# Shaping a minibinder for a Vibrio hydrolase

How do you grip a surface that is both oily and charged? On this linear amide C-N hydrolase from Vibrio, a helix presents aliphatic and aromatic side chains beside acidic ones. A binder must cover the former without stranding or repelling the latter.

Target sequence: MKENHRKFSTKFRANDRISTYFNFLELLTMCTRIVYQTNSEKFITGRGMDWNDPTSKFAVIALPRGLKQSGGNYENALTWTSKYGSVFTAMYDSASSDGLNEAGLAANALYFAEADYGDYTKSEKPVISVGAWTQYFLDNFATVKEAVDAMREPEFVICAPALANGRAATAHVSLSDEQGDSAILEYINGELVIHHGNQYTVMTNSPTFDEQLAINSYWKLVGGNRMLPGTINAADRFVRVDYFLESTPKFEDGAPAVAAAMSIMRSIGVPLGMEDPDHPNISATLWRSLADHSNKTYYLESSRQPGLFWVDLNKVDLNEGAPIVGTVVDGPAAFGDVSESLSPMKMITWM

Starting binder, 87 residues: MEEYRKIMDILVEAGKKLNAPESVKLNVYAALTALYQYYAYYESPLAEKYREELKRKARDLYADVDELGVDEELAEKLKEAAEILMR

Modelled complex:
């Protein structure tokens, strides 16, 4: 057998490990983010976390204003003090993956194998862990425009340390706000590429955002509503959810719109335990979140237990000096409105 | 594989600059999508199927490059890219 997939797999793993386009396992690490619009010009950002470690630990944590933050364990770490309180989902007790602040800004970090932040050791700027990058936005900005303006000349450099599962923590970030503005932030070849505009309502993983826009244009031209790509790959999920956003009515603000946004997020879910004969650890959807911008409410639905819980930031003490509080995602208390039943937690050290 | 990454960049640039009818734009986007699919399935038993599909889309692109409405320099890059992909 001269040309079998085992031969190509070995060659790809041995020769192409440096190139992020050629690592097939990294292409199977999957996440999806959307911005859904209601019939009253209000918005809900949805995010699915698809991950290949089913034992991953997640917690939803609320942080007050005035909290002193460090960008990580670096000699020249970036420091800041939070201007806004927020709620976010912590991953591995070391990273902020997804969240909403009291001003209505949402930030979502999705795995992105191609991310190239450059060499932070060659810069005199302060260092921030990629695990703190979304929290930096949630802590400091009220709008996408403010955040984008700050990032056009960033005062820090990013480091991507290894995650607890041994992978490099490479990500790109989406931002969305109460006015429906949006931005996609990708470090490509050491340079920050920003797509800023309210038309950018979808982000997944690889390939780059410009490449996904081109792929989506192909499917629009050949299929429209008749032929959608059906795989769990990031570009296929981008195309499907972009179509579903366009095709779903703009429902009324409140429960109808929340239900609609969640329905779209469920449509691109990856079943637990799904396998490919050549790739036994396909990322499954572990949870879905919604950030209801105007109502300042953060919803989370775990795939590992049937149920939905949420935190209404209007019900959480966000005053300077308030305790850090949260709940474990797959815990017995993670059901319904948990805003007033969160437990004290220790601050995460960003890694 | 650096060569294929460079080709992807050329196809993205062409997609941004296309000033042609939708049927002609299709060939640039089709080649880009086929290249992505080949890499997405590189370790799969289906890799050869996707490689053959990429060759077909590259031939279609090569045939239409002069009708894409892009400048002469980009047109030459697209012809060279398509020739590489057809191998």
């Amino acid at each position: 057998m001269k040309e079998n997939h085992r031969k190509f797999s070995t060659k790809f793993r041995a020769n192409d490990r440096i190139s992020t386009y050629f690592n097939f396992l990294e292409l199977l690490t999957m996440c999806t983010r959307i911005v859904y619009q209601t019939n009253s010009e209000k918005f809900i950002t949805g995010r699915g976390m698809d991950w290949n470690d089913p034992t991953s630990k997640f917690a939803v944590i609320a942080l007050p204003r005035g909290l002193k933050q460090s960008g990580g364990n670096y000699e020249n770490a970036l420091t800041w003090t939070s201007k806004y309180g927020s709620v976010f989902t912590a991953m591995y007790d070391s990273a902020s993956s997804d969240g909403l602040n009291e001003a209505g800004l949402a930030a979502n970090a999705l795995y992105f194998a191609e991310a190239d932040y450059g060499d932070y050791t060659k810069s005199e700027k302060p260092v921030i862990s990629v695990g703190a990058w979304t929290q930096y936005f949630l802590d400091n900005f009220a709008t996408v425009k403010e955040a984008v303006d700050a990032m056009r000349e960033p005062e820090f450099v990013i480091c991507a340390p290894a995650l607890a599962n041994g992978r490099a923590a490479t990500a790109h970030v989406s931002l969305s706000d109460e006015q429906g503005d949006s931005a996609i932030l990708e470090y490509i070849n050491g340079e920050l590429v920003i797509h800023h505009g309210n038309q950018y309502t979808v982000m997944t993983n690889s390939p780059t955002f410009d490449e996904q826009l081109a792929i989506n244009s192909y499917w629009k031209l050949v299929g429209g509503n008749r032929m959608l790509p059906g795989t769990i790959n990031a570009a296929d999920r981008f195309v499907r959810v972009d179509y579903f956003l366009e095709s779903t009515p703009k429902f009324e603000d409140g429960a109808p719109a929340v239900a609609a946004a969640m329905s779209i997020m469920r449509s691109i879910g990856v079943p637990l335990g799904m396998e490919d004969p050549d790739h036994p650890n396909i990322s499954a959807t572990l949870w879905r979140s919604l950030a209801d911008h105007s109502n300042k409410t953060y919803y989370l639905e775990s795939s590992r237990q049937p149920g939905l819980f949420w935190v209404d930031l209007n019900k959480v003490d966000l005053n300077e000096g308030a305790p850090i509080v949260g709940t474990v995602v797959d815990g017995p208390a993670a059901f319904g409105d948990v805003s007033e039943s969160l437990s004290p937690m220790k601050m995460i050290t960003w890694m | 594989m650096e060569e294929y990454r460079k080709i992807m960049d050329i196809l993205v640039e062409a997609g941004k600059k296309l000033n042609a009818p939708e049927s002609v734009k299709l060939n640039v986007y089709a080649a880009l999508t086929a290249l992505y699919q080949y890499y997405a399935y590189y370790e799969s038993p289906l890799a050869e199927k996707y490689r053959e599909e990429l060759k077909r889309k590259a031939r279609d692109l090569y045939a239409d490059v002069d009708e894409l409405g892009v400048d002469e320099e980009l047109a030459e890059k697209l012809k060279e890219a398509a020739e590489i992909l057809m191998r």

Every structure and outcome here is computed, and none comes from an assay.

Initially, the binder's first helix faces target Asp210 and Glu211, while its second lies along target Ala214, Ile215, Tyr218 and Leu221. Each mutant carries substitutions in the binder and is compared with the current lead, beginning with this design.

## 1. What do Arg5→Glu, Leu26→Lys and Glu43→Gly do?

Prediction: Computed binding goes down.

No reliable pose emerges. Binder Leu26 had rested on target Tyr218 and Val222, while the other positions made little or no contact. A charge on that oily patch is a plausible cause, though it is not tested alone.

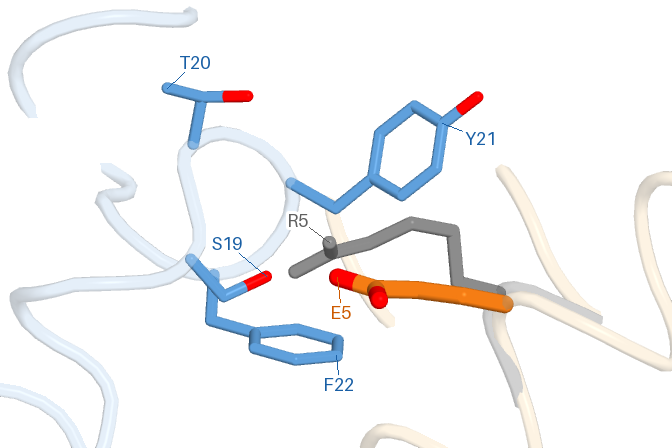
Arg5→Glu overlaid on the earlier pose near target Ser19 to Phe22, with the old side chain gray, the new one orange and target residues blue. Here and below, any dashes link polar atoms that lie close in one sampled model; the text counts only contacts that most of the models share.

## 2. How do Asp9→Arg and Ala40→Leu fare?

Prediction: This mutant is expected to be a stronger binder.

Binder Asp9 sat near the like-charged target Glu211, which arginine only grazes. At position 40, leucine settles against target Leu27 and Asn233, which alanine hardly reached. The pose shifts, and either reduced repulsion or fuller packing could help. Both substitutions enter the current lead.

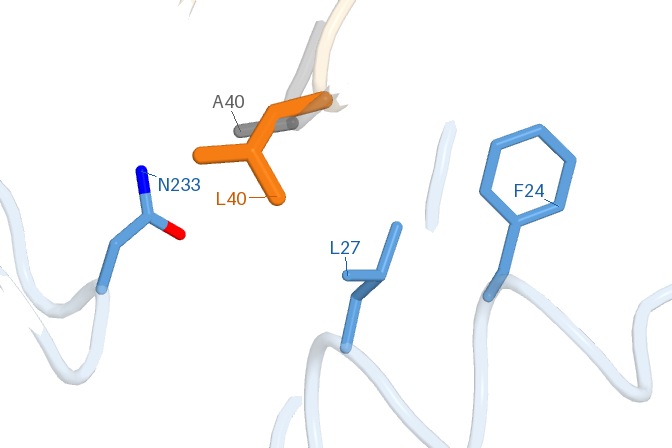
Ala40→Leu beside target Phe24, Leu27 and Asn233.

## 3. What happens with Leu32→Val?

Prediction: The substitution is expected to enhance affinity.

In the binder's second helix, Leu32 touched target Ala214 and Ile215. Valine keeps only Ala214, and the pose adjusts. A shorter side chain may let the helices seat together better. Val32 is carried forward.

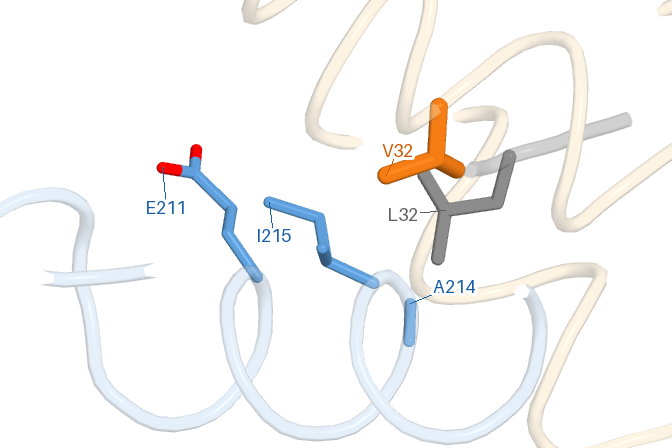
Leu32→Val with target Glu211, Ala214 and Ile215.

## 4. What about Tyr42→Phe?

Prediction: Computed binding is essentially unchanged.

Without its hydroxyl, this binder loop residue trades target His5, Ser9 and Asn23 for Ser19, while binder Tyr39 picks up target Phe12. The exchanges may cancel out. The current lead keeps tyrosine.

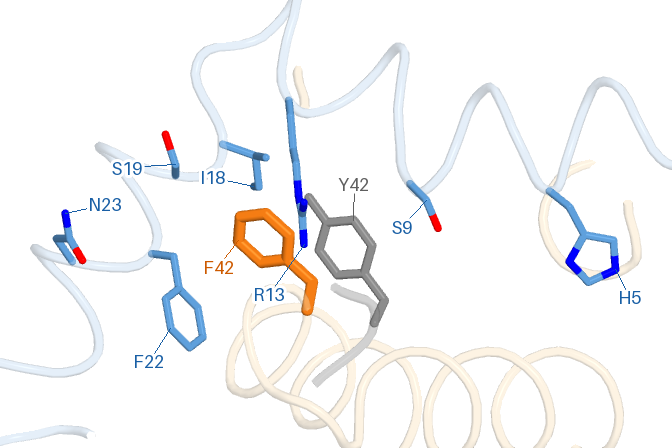
Tyr42→Phe among target His5, Ser9, Ser19 and Asn23.

## 5. What comes of Tyr4→Asn, Glu22→Leu and Tyr39→Ser?

Prediction: A weaker binder is expected.

Binder Tyr39 lay against target Asn23 and made a backbone hydrogen bond with it; serine loses both in a shifted pose. That may outweigh binder Leu22's closer contact with target Leu221. Position 4 has no lasting contact either way.

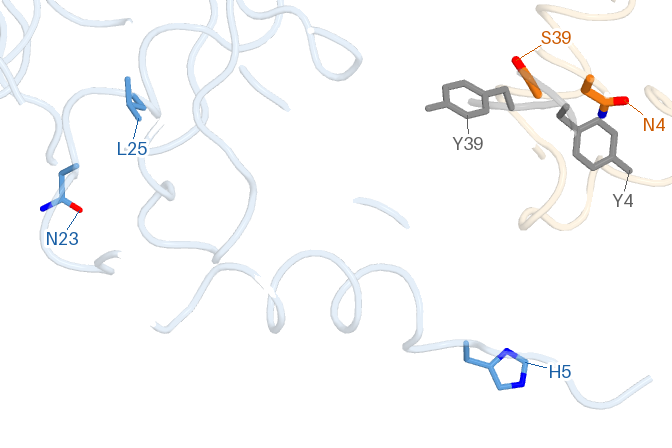
Tyr39→Ser and Tyr4→Asn with target His5, Asn23 and Leu25.

## 6. How do Glu2→Met, Lys16→Glu and Pro45→Val affect binding?

Prediction: Together they are expected to reduce affinity.

Lys16, in the binder's first helix, formed a salt bridge with target Asp210. Glutamate puts like charges together instead, the likeliest problem since the other positions are peripheral. The pose also moves, separating binder Leu40 from target Glu26.

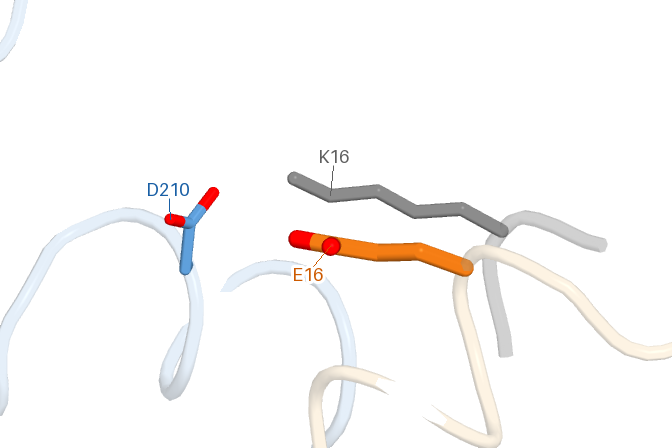
Lys16→Glu facing target Asp210.

## 7. What follows from Leu26→Phe and Tyr39→Pro?

Prediction: Computed binding falls.

Binder Phe26 keeps leucine's partners, target Tyr218, Leu221 and Val222. Binder Pro39 gives up target Asn23 for Ile18 and Phe22 as the pose shifts. Proline lacks a backbone NH and may distort the helix, but the ring at 26 could also contribute.

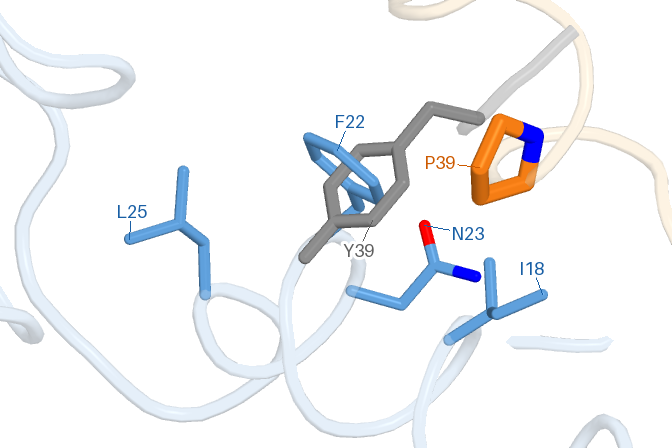
Tyr39→Pro near target Ile18, Phe22, Asn23 and Leu25.

## 8. How do Met8→Lys, Tyr29→Ala and Glu43→Asn fare?

Prediction: This is expected to be a much weaker binder.

Its placement becomes uncertain. Binder Tyr29 spanned target Ala214, Ser217, Tyr218 and Leu221, a surface alanine is too small to cover. Binder Met8 also lay against target Glu211, so the ring's loss may not be the whole story.

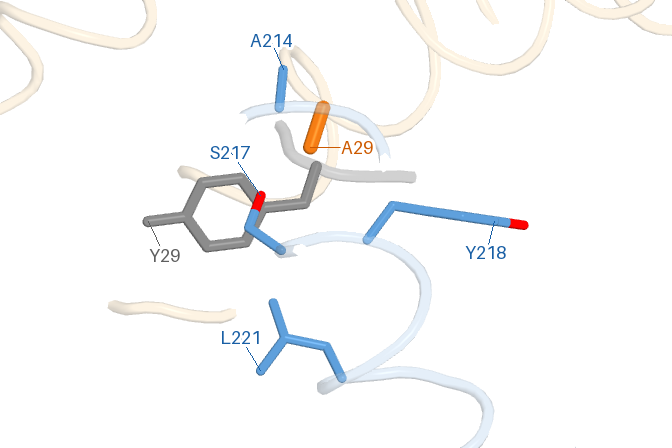
Tyr29→Ala with target Ala214, Ser217, Tyr218 and Leu221.

## 9. What do Ala30→Ile, Val32→Phe and Glu43→Ile do?

Prediction: Computed binding drops sharply.

The complex has no dependable pose. Binder Ala30 and Val32 sat against target Tyr218 and Ala214 respectively, so enlarging them may wedge the helices apart. Binder Glu43 had no lasting contact.

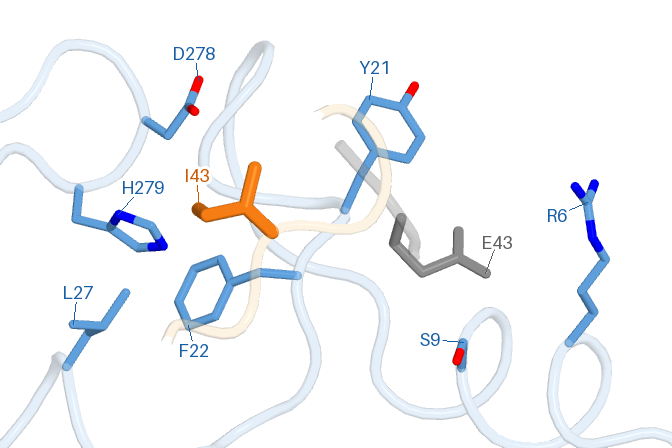
Glu43→Ile overlaid on the earlier pose near target Arg6, Tyr21, Phe22 and Asp278.

## 10. What about Arg5→Thr, Glu22→Phe and Leu26→Ser?

Prediction: They are expected to reduce affinity greatly.

No trustworthy pose remains. Small, polar serine probably cannot replace binder Leu26 across target Tyr218, Leu221 and Val222. Binder Arg5 and Glu22 only brushed the target, though their replacements may matter too.

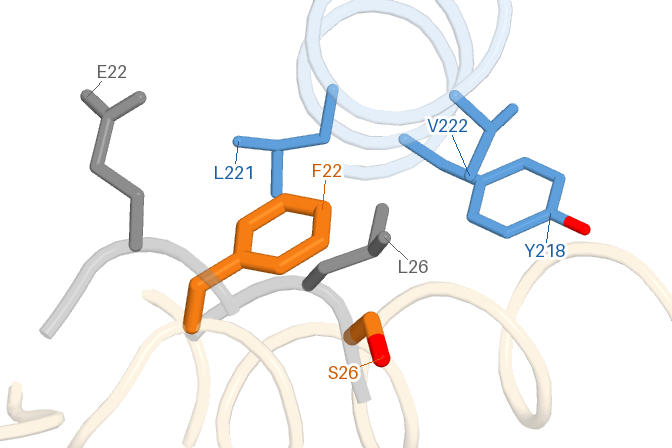
Leu26→Ser and Glu22→Phe beside target Tyr218, Leu221 and Val222.

## 11. What happens with Glu2→Ser, Asn27→Arg and Leu35→Met?

Prediction: Computed binding goes up.

None of these positions held the target before, and now only Met35 grazes it, at Phe12. However, the pose shifts: binder Tyr38 and Tyr42 reach target Ala14, and Tyr42 also meets target Asn15. The benefit may be indirect and cannot be assigned to one substitution. All three join the current lead.

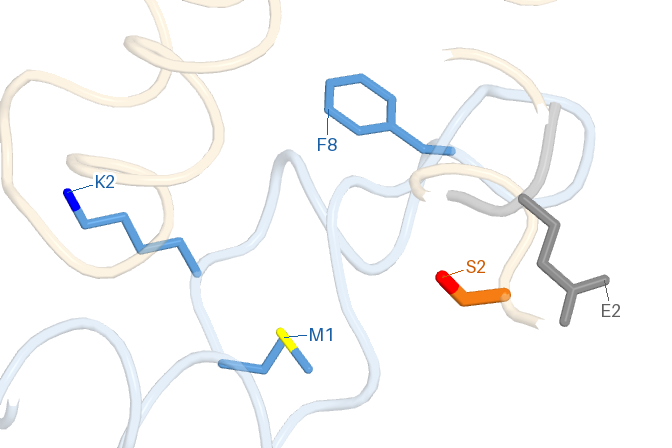
Glu2→Ser near target Met1, Lys2 and Phe8.

## 12. What comes of Tyr29→Met, Tyr38→Leu and Leu85→Ala?

Prediction: A far weaker binder is expected.

The binder cannot be placed reliably. Methionine lacks Tyr29's flat face for the target helix. Binder Tyr38 covered target Phe12 and Ala14, and Leu85, in the fourth helix, also met Phe12. Weakening both patches at once may explain the loss.

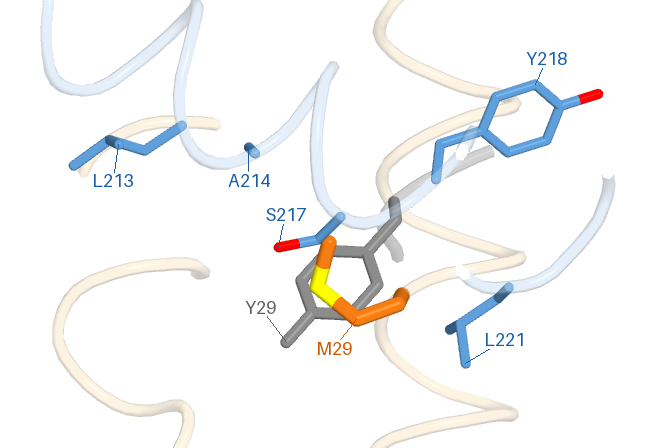
Tyr29→Met overlaid on the earlier pose with target Ala214, Ser217, Tyr218 and Leu221.

## 13. How do Val32→Leu and Leu40→Ala fare?

Prediction: These reversions are expected to reduce affinity substantially.

Binder Leu32 regains target Ile215, while position 40 makes only glancing contacts before and after. Binder Tyr38 and Tyr42 lose their hold on the target's Ala14–Asn15 loop. This fits the inference from mutant 3 that valine seats better, although Ala40 may share responsibility.

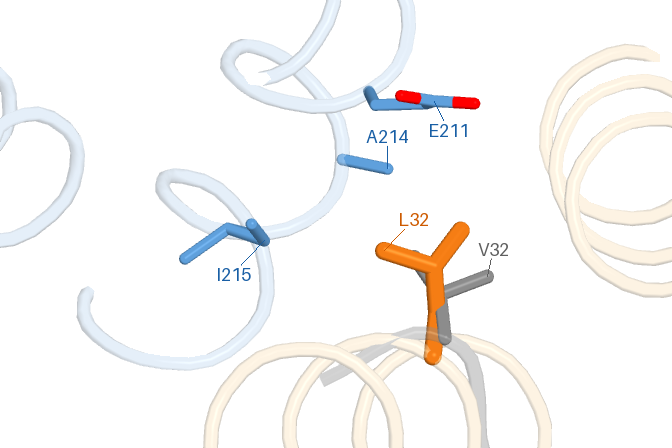
Val32→Leu with target Glu211, Ala214 and Ile215.

## 14. What do Tyr4→His, Glu22→Leu and Leu26→Tyr do?

Prediction: Computed binding declines.

Binder positions 22 and 26 keep their partners. But Tyr4, by now resting on target Phe12, gives way to a histidine that merely skims target Ile18. In the shifted pose, binder Tyr38 leaves Phe12, and both it and Tyr42 leave target Ala14. Loosening this loop probably contributes.

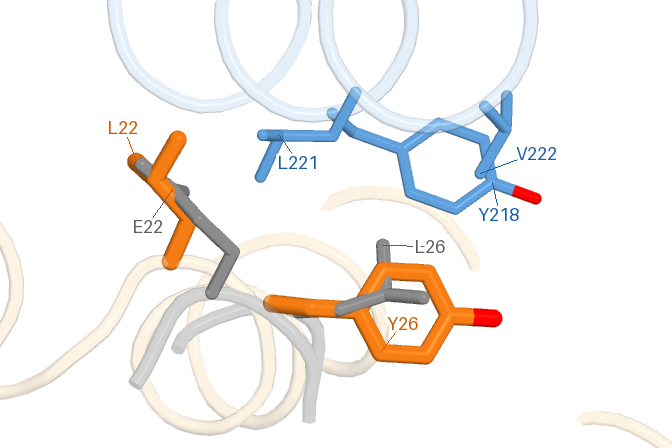
Leu26→Tyr and Glu22→Leu beside target Tyr218, Leu221 and Val222.

## 15. What follows from Glu22→Tyr and Glu48→Met?

Prediction: The mutant is expected to be a much weaker binder.

Binder position 22 still meets target Leu221, and position 48 stays clear, so local contacts do not explain the drop. Elsewhere, binder Arg5 gains a salt bridge with target Glu114, but binder Tyr38, Tyr42 and Ile84 lose target Ala14, Asn15 and Phe12 respectively.

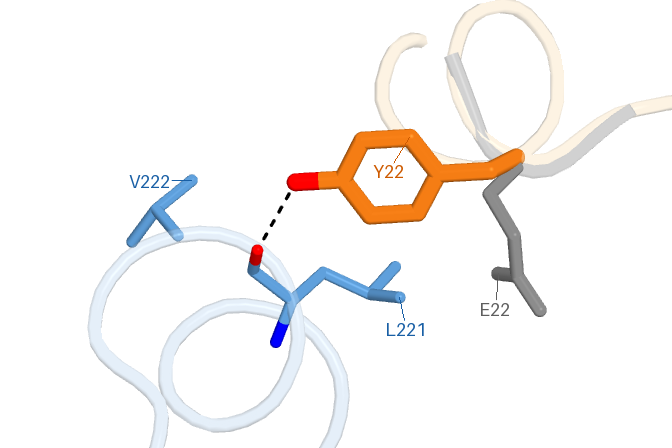
Glu22→Tyr near target Leu221 and Val222.

## 16. What about Pro45→Leu?

Prediction: Computed binding goes down steeply.

Neither side chain holds the target from this binder loop. Yet the pose moves: binder Leu40 closes on target Asn233, while binder Tyr38, Tyr42 and Leu54 lose target Ala14, Asn15 and Phe12 respectively. Proline's rigidity may keep the neighboring helices in position.

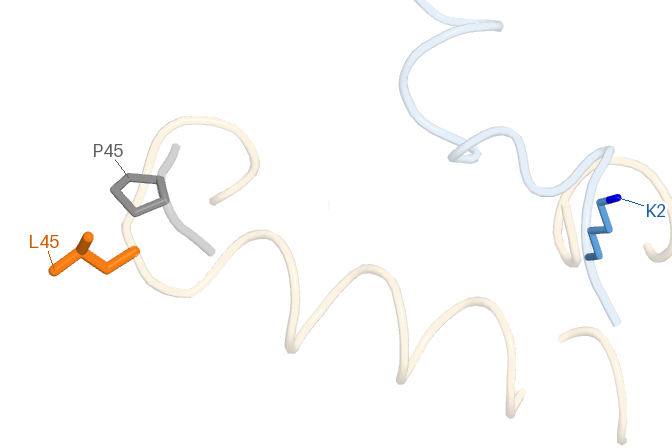
Pro45→Leu near target Lys2.

## What this target wants

The best design is mutant 11, carrying Glu2→Ser, Asp9→Arg, Asn27→Arg, Leu32→Val, Leu35→Met and Ala40→Leu. It is expected to be a far stronger binder than the start, and its interface is modelled with confidence.

Final sequence: MSEYRKIMRILVEAGKKLNAPESVKLRVYAAVTAMYQYYLYYESPLAEKYREELKRKARDLYADVDELGVDEELAEKLKEAAEILMR

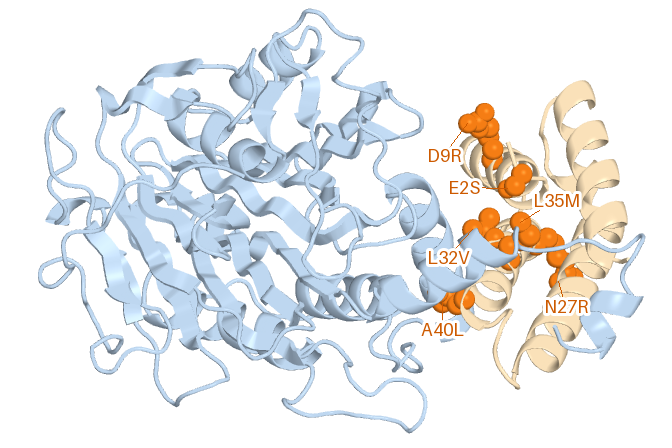
The final complex, with the target pale blue, the binder pale orange and side chains that differ from the start as orange spheres.

Along the target's Ala214–Val222 stretch, the predictions favor a binder with aliphatic Leu26, aromatic Tyr29 and compact Ala30 and Val32. Beside target Asp210 and Glu211, they favor positive Lys16 and no acid at binder position 9.

They also favor enclosing target Phe12 with binder Tyr4, Tyr38, Leu54, Ile84 and Leu85. Binder Tyr41 and Tyr42 add hydrogen bonds to target Asn233 and Asn15 respectively.

Most of these preferences are inferred from combined substitutions; only Val32 over leucine and Pro45 over leucine are isolated. With that caution, the predictions argue against like charges near the acidic patch, polar residues at binder position 26, extra bulk at 30 and 32, and changes that pull the binder off the target's Phe12 loop.